The target is an SsfX3-like N-terminal domain-containing protein from Nesterenkonia.

Target sequence: MRLSAEALAPLLHGALEHEVTSRGLLPWRLPAAARRQTTDPGVARVAAEPSGVHLDFRTEATDIVLLTHPTRELTGDEAVDAAVYDVVVDGELYAQLRAPVQGVGTTRRGDPITGEVASTGGADARIELLPLPPGTHDVQIWLPHEERTELIGLETDAELSPSVAAGKTRWLHHGSSISHGFAVSHPTGT

Starting nanobody, numbered sequentially along the chain: QVQLQESGGGLVQAGGSLRLSCAASGSISDIRHYGWYRQAPGKLRELVAAINSQGDTIYADSVKGRFTISRDNAKNTVYLQMNSLKAEDTAVYYCNARRLRLSEGSDYWGQGTQVTVSS

The two are predicted to dock like this:
């Protein structure tokens, strides 16, 4: 079965808030109000890059593919390195998964001499989880640190539910309000 | 259709080594990952190791540091190098393949190869 980006929103942790995009769900470290107040593209770019952001869920699934779209900011002839997703099962590191690089994601490359930025688009990433153990497990998928990661959806052979033991109620941005015992992000609304 | 043919099983003394091979054929261009599973008599089939299209690997705790999974995409073959074998490794070993799309009958198994470890 396939889960949409909206279905992933309740599973998302470690983001101050998230934005609904044309592709899916983009986690942010900076509140929406602060993004609107800044005109510095560098600040907005850094805030969109996930750091400590993860999906957290309970499942009986043995087979999962996460669908994402990475956006990278590079300068000059910097190489595109494979982004790494950490998979944690029942609190222990289970796997580290390399995202495909060639023809994948959006690359924004600045010319250090002219200041011009060239943008090259590519396909969405398919992050192929290795088989999960049978039975019910708490699973975390940690997003790469150094790029903006849009969550598009997830393919799975079983249902995913929020993990009560691992998570706090998250502040959901605009598209999916959930009740708020909790104000880690400085709100832009609700 | 996907066909998986295991080979390399046999009888080996404890502390010895074996290398299993799994040759994949048929409609294999969209195989997402391969795995080695094992089943001892009276026990459930368990994952031993798996490898995805990027070369990322996982191992059961019981085999970490002793077994190595690898793949040769040119030969469409997956290997399991088994070192420092123990009696508890005695089982039928099965190759598994899963397709890119989960919704399309995506799970294929070989016939199995027997590994017997004598003390």
């Amino acid at each position: 079965m396939r889960l949409s980006a909206e279905a992933l929103a309740p599973l998302l942790h470690g983001a101050l808030e998230h934005e609904v995009t044309s592709r899916g769900l983009l986690p942010w470290r900076l509140p929406a109000a602060a993004r609107r107040q800044t005109t510095d593209p560098g600040v907005a770019r850094v805030a969109a890059e996930p750091s400590g952001v993860h999906l957290d869920f309970r499942t009986e699934a043995t087979d999962i593919v996460l669908l994402t779209h990475p956006t990278r900011e590079l300068t000059g002839d910097e190489a595109v390195d494979a982004a790494v997703y950490d998979v944690v099962v029942d609190g222990e590191l289970y796997a580290q998964l390399r995202a495909p690089v060639q023809g994948v994601g959006t690359t924004r490359r600045g010319d250090p001499i002219t200041g011009e930025v060239a943008s090259t688009g590519g396909a969405d990433a398919r992050i192929e989880l290795l088989p999960l153990p049978p039975g019910t497990h708490d699973v975390q998928i940690w997003l790469p640190h150094e790029e903006r990661t849009e969550l598009i959806g997830l393919e799975t052979d079983a249902e995913l539910s929020p993990s009560v033991a691992a998570g706090k109620t998250r502040w959901l941005h605009h598209g999916s309000s959930i009740s708020h015992g909790f104000a880690v992000s400085h709100p832009t609304g609700t | 259709q996907v066909q998986l043919q295991e080979s390399g099983g046999g009888l080996v003394q404890a502390g010895g080594s074996l290398r299993l091979s799994c040759a994949a054929s048929g409609s294999i261009s969209d195989i997402r990952h391969y795995g080695w599973y094992r089943q001892a008599p009276g026990k459930l089939r368990e994952l031993v190791a798996a490898i995805n299209s990027q070369g990322d690997t996982i191992y059961a705790d019981s085999v970490k540091g002793r077994f190595t999974i690898s793949r040769d995409n040119a030969k469409n073959t997956v290997y399991l190098q088994m070192n420092s074998l123990k009696a508890e490794d005695t089982a039928v070993y099965y190759c598994n393949a899963r397709r890119l799309r989960l919704s399309e009958g995506s799970d294929y198994w070989g016939q199995g190869t027997q590994v017997t470890v004598s003390s």

All structures and effects on binding described here come from computational prediction, not from laboratory measurement.

In the first design, what Asp56Gln/Arg98Asn does is sharply reduce predicted binding, leaving no reliable pose. In the starting binder, Asp56 of CDR2 rests against target Leu97 and forms both a salt bridge and a hydrogen bond to the backbone of target Arg98. The binder's own Arg98, in CDR3, pairs with target Asp63. Two ion pairs are removed together, so neither substitution can be blamed alone.

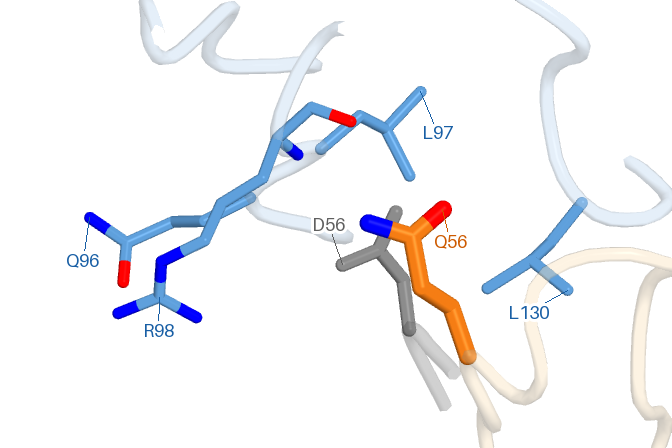
Asp56Gln is shown with target Gln96, Leu97, Arg98 and Leu130, with the old side chain gray, the new one orange and the target's residues blue. Each close-up shows one of several predicted models, with close polar atoms joined by dashes; only those that persist from model to model count as bonds in the text.

When Asn52Tyr is tried in CDR2, modelled binding drops steeply, again without a credible pose. Asn52 hydrogen-bonds to the backbone of target Glu128 and lies against Leu130. A bulky ring probably cannot fit where the short amide does.

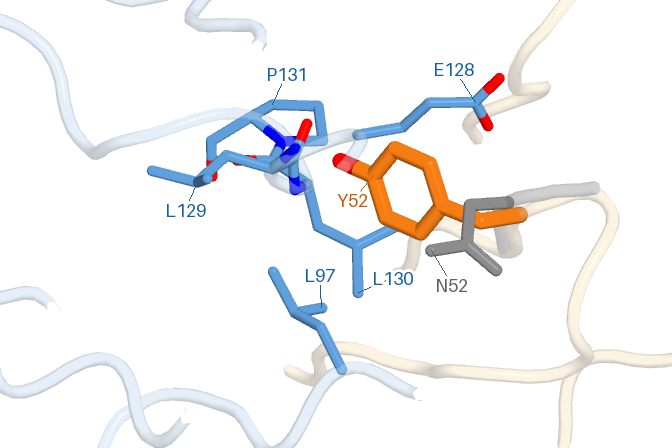
Asn52Tyr is overlaid on the earlier pose beside target Glu128, Leu129 and Leu130.

With His33Lys/Gly55Ser, the binder likely ranks alongside the running best, still the starting sequence. In CDR1, His33 hydrogen-bonds to target Asp63 and touches Leu130 and Pro131. Lysine instead forms a salt bridge with Asp63, contacts Glu128 and bonds to the Leu129 backbone. Residue 55 of CDR2, which only grazed target Arg98, now bonds to it through its main chain. The pose shifts and contacts with target Val65 and Ala95 disappear, so gains and losses may cancel. The pair is not kept.

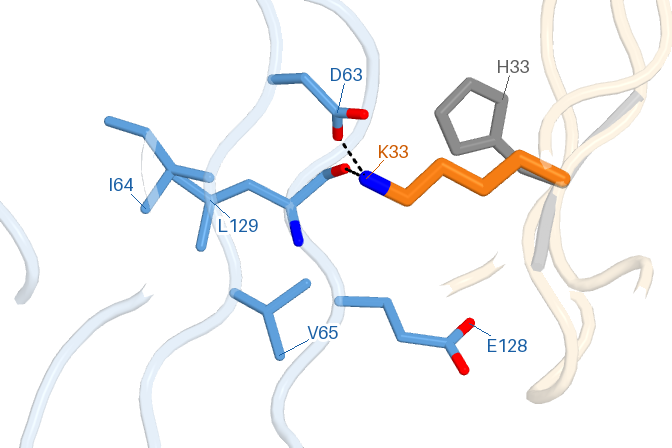
His33Lys is shown near target Asp63, Glu128 and Leu129, with the old binder overlaid on the new pose.

Gln54Asp leaves the predicted hold on the target far looser, with no dependable pose. Gln54 of CDR2 lies against target Pro100 and hydrogen-bonds through its backbone to target Arg98. Aspartate could in principle keep that bond, so the cost may lie in shorter reach or an added charge on a loop that also faces target Glu128.

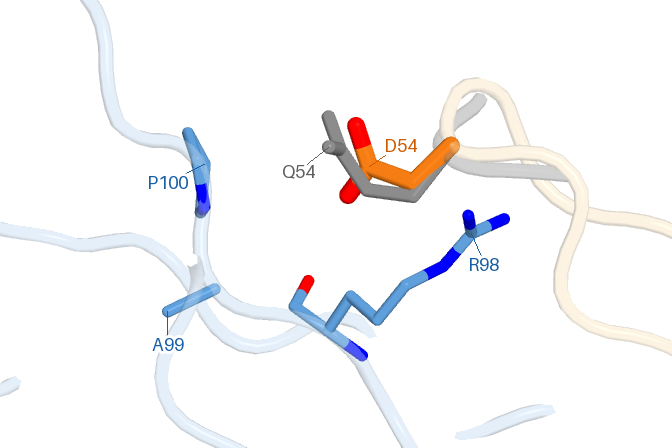
Gln54Asp is overlaid on the earlier pose beside target Arg98, Ala99 and Pro100.

Asp56Leu against the running best gives a large computed advantage to the running best, and the variant finds no convincing pose. Leucine might suit neighbouring target Leu97, but its side chain offers neither the hydrogen bond nor the salt bridge that aspartate makes with target Arg98.

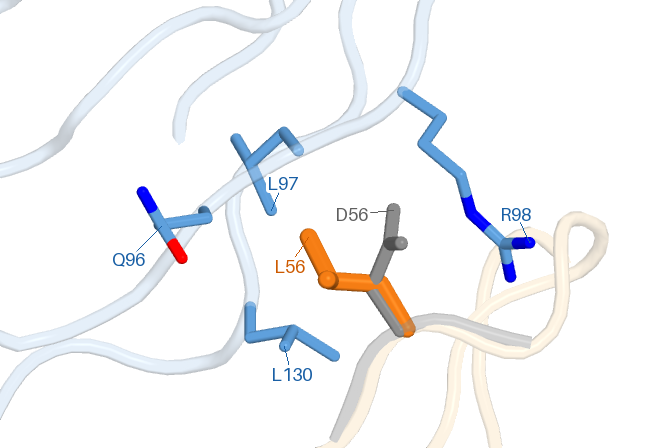
Asp56Leu is overlaid on the earlier pose beside target Leu97, Arg98 and Leu130.

What Arg32Asn/Asp56Asn does is boost predicted binding, and this design becomes the running best. In CDR1, Arg32 formed a salt bridge with target Asp63 and lay against Val65 and Glu128, whereas asparagine only brushes the latter two. Asn56 also gives up a salt bridge, but keeps the Leu97 contact and the bond to the backbone of target Arg98. Elsewhere, binder Asn52 and Ser53 engage target Glu128 more fully, and binder Leu100 reaches Glu155. The credit cannot be divided, but the result suggests that a short hydrogen-bonding group matters more than charge at position 56.

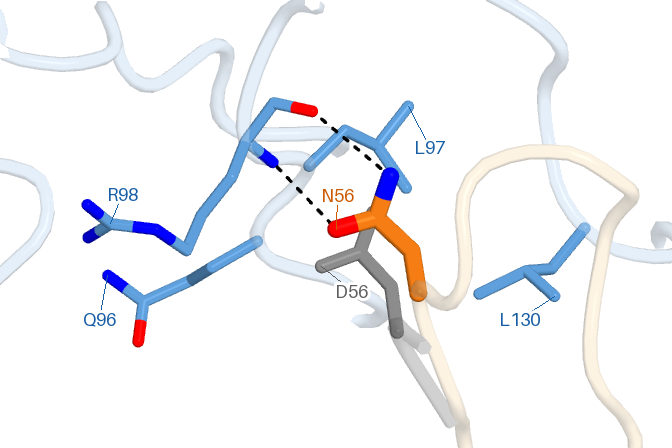
Asp56Asn is shown with target Leu97, Arg98 and Leu130.

Once Glu104Ile is introduced in CDR3, binding rises in the model, and the substitution is carried forward. Neither residue touches the target consistently, so the contacts do not explain the gain.

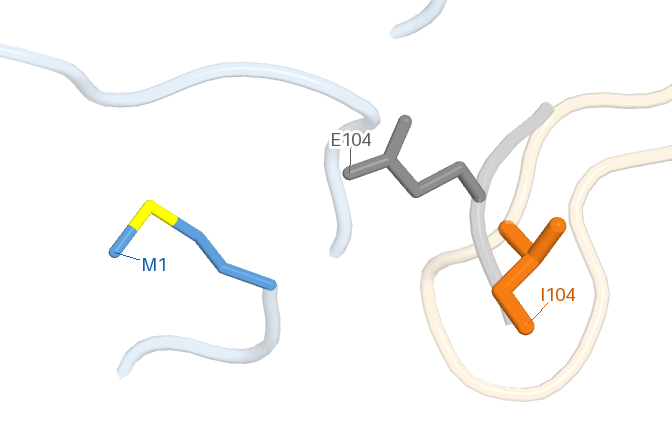
Glu104Ile is shown with target Met1.

With Ser103Gly, the binder is expected to rank above the running best, which it replaces. Ser103 of CDR3 touched target Met1 and bonded to the backbone of Met1 and Arg2. Glycine makes a single main-chain-to-main-chain hydrogen bond with Met1. Binder Leu100 trades target Asp157 for Ile64 and Val65, and Asn32 settles against target Glu128, while binder Gln54 and Arg98 each lose a contact. Glycine's flexibility may let the loop seat its leucine against more hydrophobic partners.

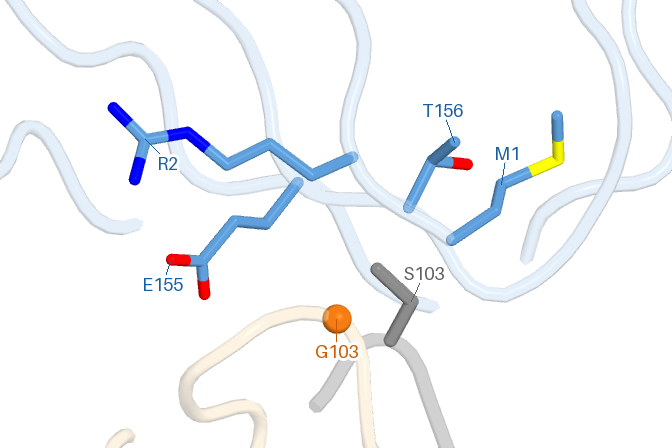
Ser103Gly is shown with target Met1, Arg2, Glu155 and Thr156.

Asn52Gln leaves the modelled grip much weaker than that of the running best. Glutamine preserves the bond to the target Glu128 backbone and the Leu130 contact. However, binder Ser53 loses both of its hydrogen bonds to Glu128, and His33 loses its bond to target Asp63. One extra methylene seems enough to displace the neighbours, consistent with the tyrosine result.

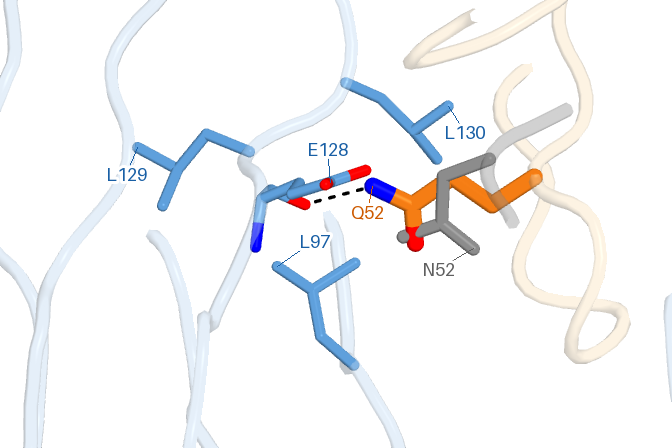
Asn52Gln is shown with target Glu128, Leu129 and Leu130.

Set against the running best, Asn56Tyr is at a heavy predicted disadvantage and yields no trustworthy pose. Asn56 nestles against target Leu97 and Arg98 while bonding to the latter's backbone. Tyrosine's hydroxyl sits at the far end of a ring, probably too far out to take over.

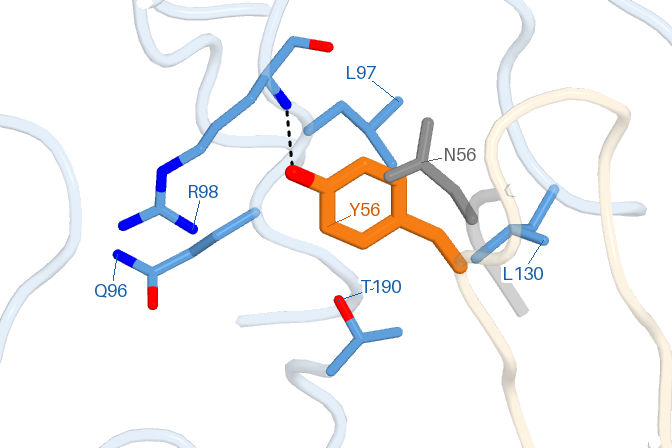
Asn56Tyr is overlaid on the earlier pose beside target Leu97, Arg98 and Leu130.

The effect of Asn32Lys/Gly105Ala is to cut computed binding severely. Asn32 contacted only target Glu128, whereas lysine adds Val65, a salt bridge with Asp63 and a bond to the Leu129 backbone. In CDR3, Gly105 had no stable contact, and alanine merely grazes target Asp157. Meanwhile, binder His33 loses its bond to Asp63, and Ile58 and Leu100 lose target Ala95 and Val65, respectively. Lysine may compete with His33, or alanine may constrain CDR3, but this design cannot separate the two.

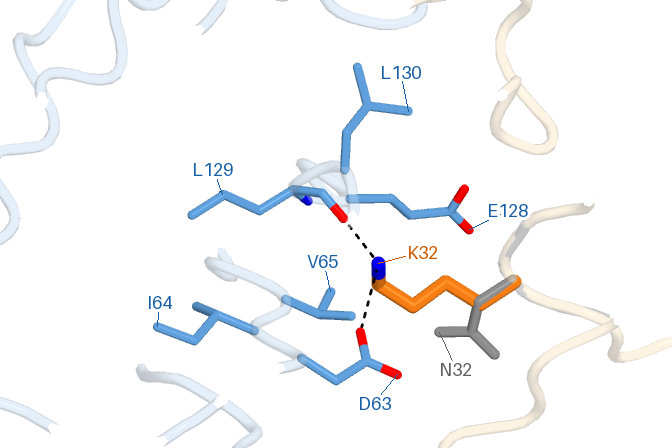
Asn32Lys is shown near target Asp63, Val65, Glu128 and Leu129, with the old binder overlaid on the new pose.

With Ile58Tyr in place, binding falls, according to the model. Ile58 of CDR2 covers a hydrophobic patch formed by target Tyr94, Ala95 and Leu130. Tyrosine misses Ala95, and a few new contacts elsewhere do not compensate. A branched aliphatic side chain appears to fit this patch better than a flat ring.

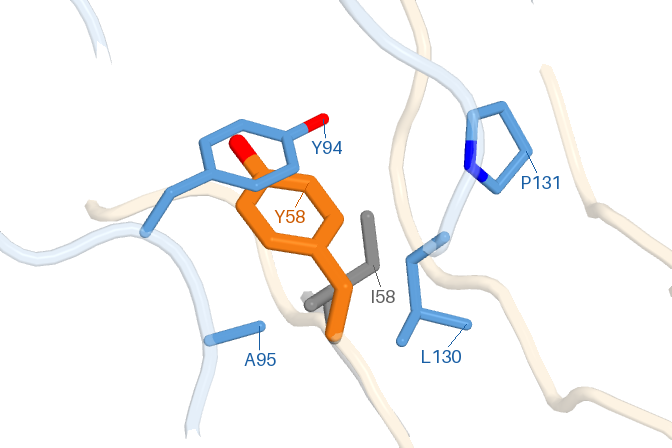
Ile58Tyr is shown with target Tyr94, Ala95, Leu130 and Pro131.

With Asn56Lys, the binder likely ranks far below the running best, and no reliable pose emerges. Lysine replaces the compact amide bonded to the backbone of target Arg98 with a long chain, and may also be repelled by that arginine. Only aspartate and asparagine, which are nearly identical in shape, have been tolerated here.

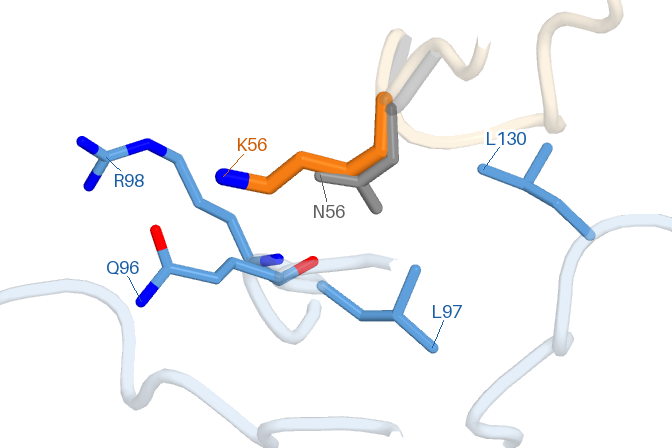
Asn56Lys is overlaid on the earlier pose beside target Leu97, Arg98 and Leu130.

Leu102Asp leaves the predicted hold about as it was, and is not adopted. This CDR3 residue bonds to target Glu155 through its main chain, which aspartate does equally. The new carboxylate sits close to the like-charged Glu155, but an added backbone bond from binder Arg101 to that residue may offset the repulsion.

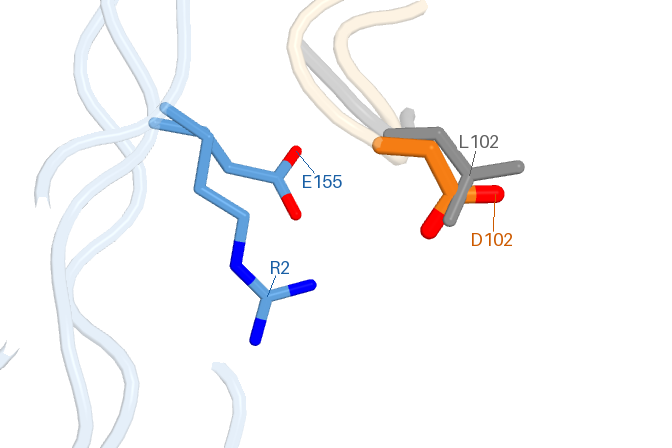
Leu102Asp is shown with target Arg2 and Glu155.

Comparing Ser53Gly with the running best, the computed advantage goes to the running best. Ser53 of CDR2 holds target Glu128 with two hydrogen bonds, one from its hydroxyl and one from its main chain. Glycine keeps neither and hardly reaches the glutamate, which probably accounts for the decline.

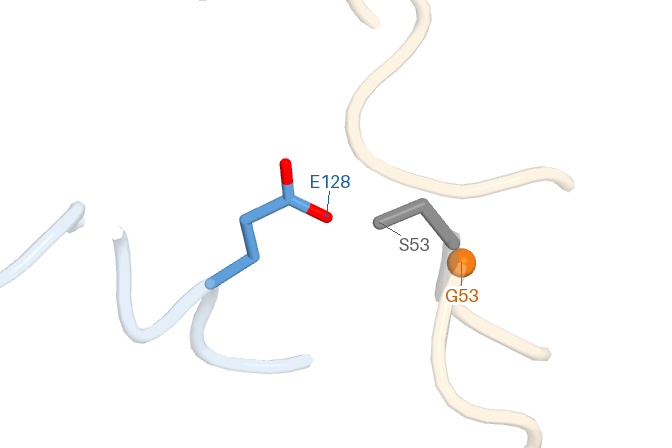
Ser53Gly is shown with target Glu128.

What Ser53Asp does is greatly reduce expected binding. Both bonds to target Glu128 vanish, and two carboxylates now face each other. Binder Asn32 also loses Glu128, and Leu100 leaves target Ile64 and Val65. Repulsion plausibly makes this costlier than simply removing the hydroxyl.

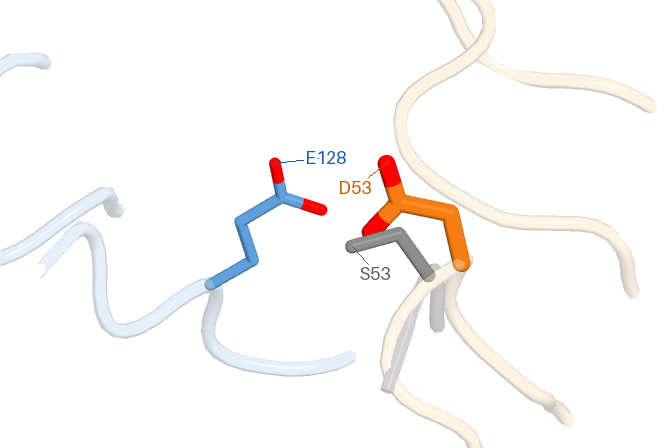
Ser53Asp is shown with target Glu128.

When Ser53Tyr/Arg98His is tried, predicted binding drops a long way. Tyr53 abandons target Glu128 and only skims Arg126. Binder Arg98 formed salt bridges with target Asp63 and Asp157, whereas histidine keeps just a hydrogen bond and contact with Asp63. Binder His33 loses its own bond to Asp63, and Leu100 loses target Ile64 and its bond to Arg126. Either substitution could be responsible, although the other variants at position 53 show that losing serine alone is costly.

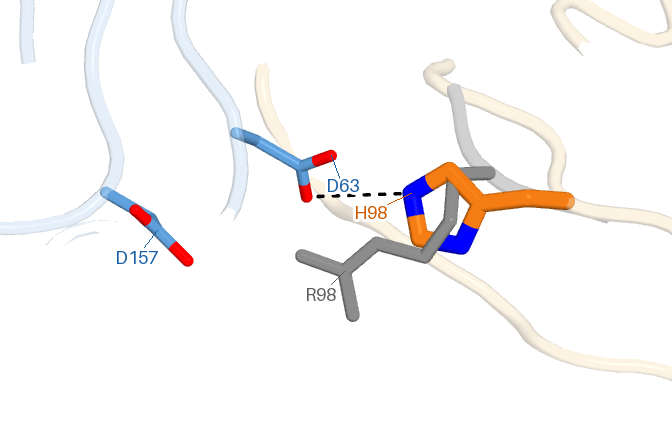
Arg98His is shown with target Asp63 and Asp157.

The best design overall carries Arg32Asn/Asp56Asn/Ser103Gly/Glu104Ile. It is predicted to bind far better than the starting nanobody, with a confidently modelled interface.

Final sequence: QVQLQESGGGLVQAGGSLRLSCAASGSISDINHYGWYRQAPGKLRELVAAINSQGNTIYADSVKGRFTISRDNAKNTVYLQMNSLKAEDTAVYYCNARRLRLGIGSDYWGQGTQVTVSS

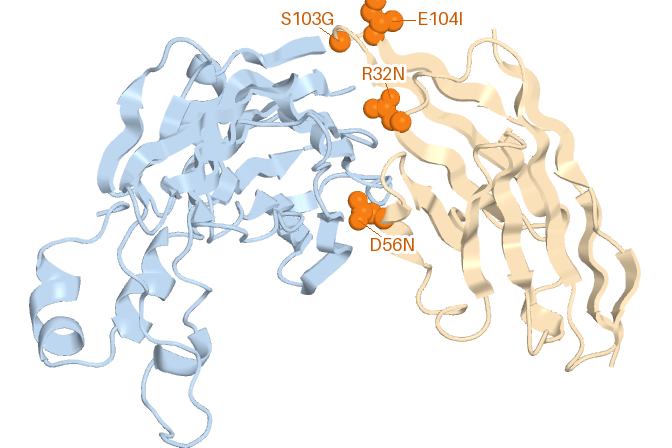
The final complex is shown with the target pale blue, the binder pale orange and the side chains that differ from the start as orange spheres.

The predictions favor a CDR2 that meets this target with short, precisely placed polar groups: Asn52 for the backbone of target Glu128, Ser53 for two further bonds to that glutamate, and Asn56 for the backbone of target Arg98. Beside them, they prefer glutamine to aspartate at 54, against target Pro100, and isoleucine to tyrosine at 58, on the patch of target Tyr94, Ala95 and Leu130.

The favored design meets target Asp63 with binder His33 and Arg98, the latter also reaching Asp157, and lays binder Leu100 against target Ile64 and Val65. None of these three was changed in isolation, so their importance is inferred largely from contacts. In CDR3, glycine is preferred at 103 and, for unclear reasons, isoleucine at 104, while 102 accepts leucine or aspartate.

The predictions argue against larger residues at 52, bulky, nonpolar or positive residues at 56, and acids at 53 or 54. They also caution against adding salt bridges for their own sake: the best design has a modest asparagine at 32, and both designs that add a lysine pairing with target Asp63 fail to improve modelled binding.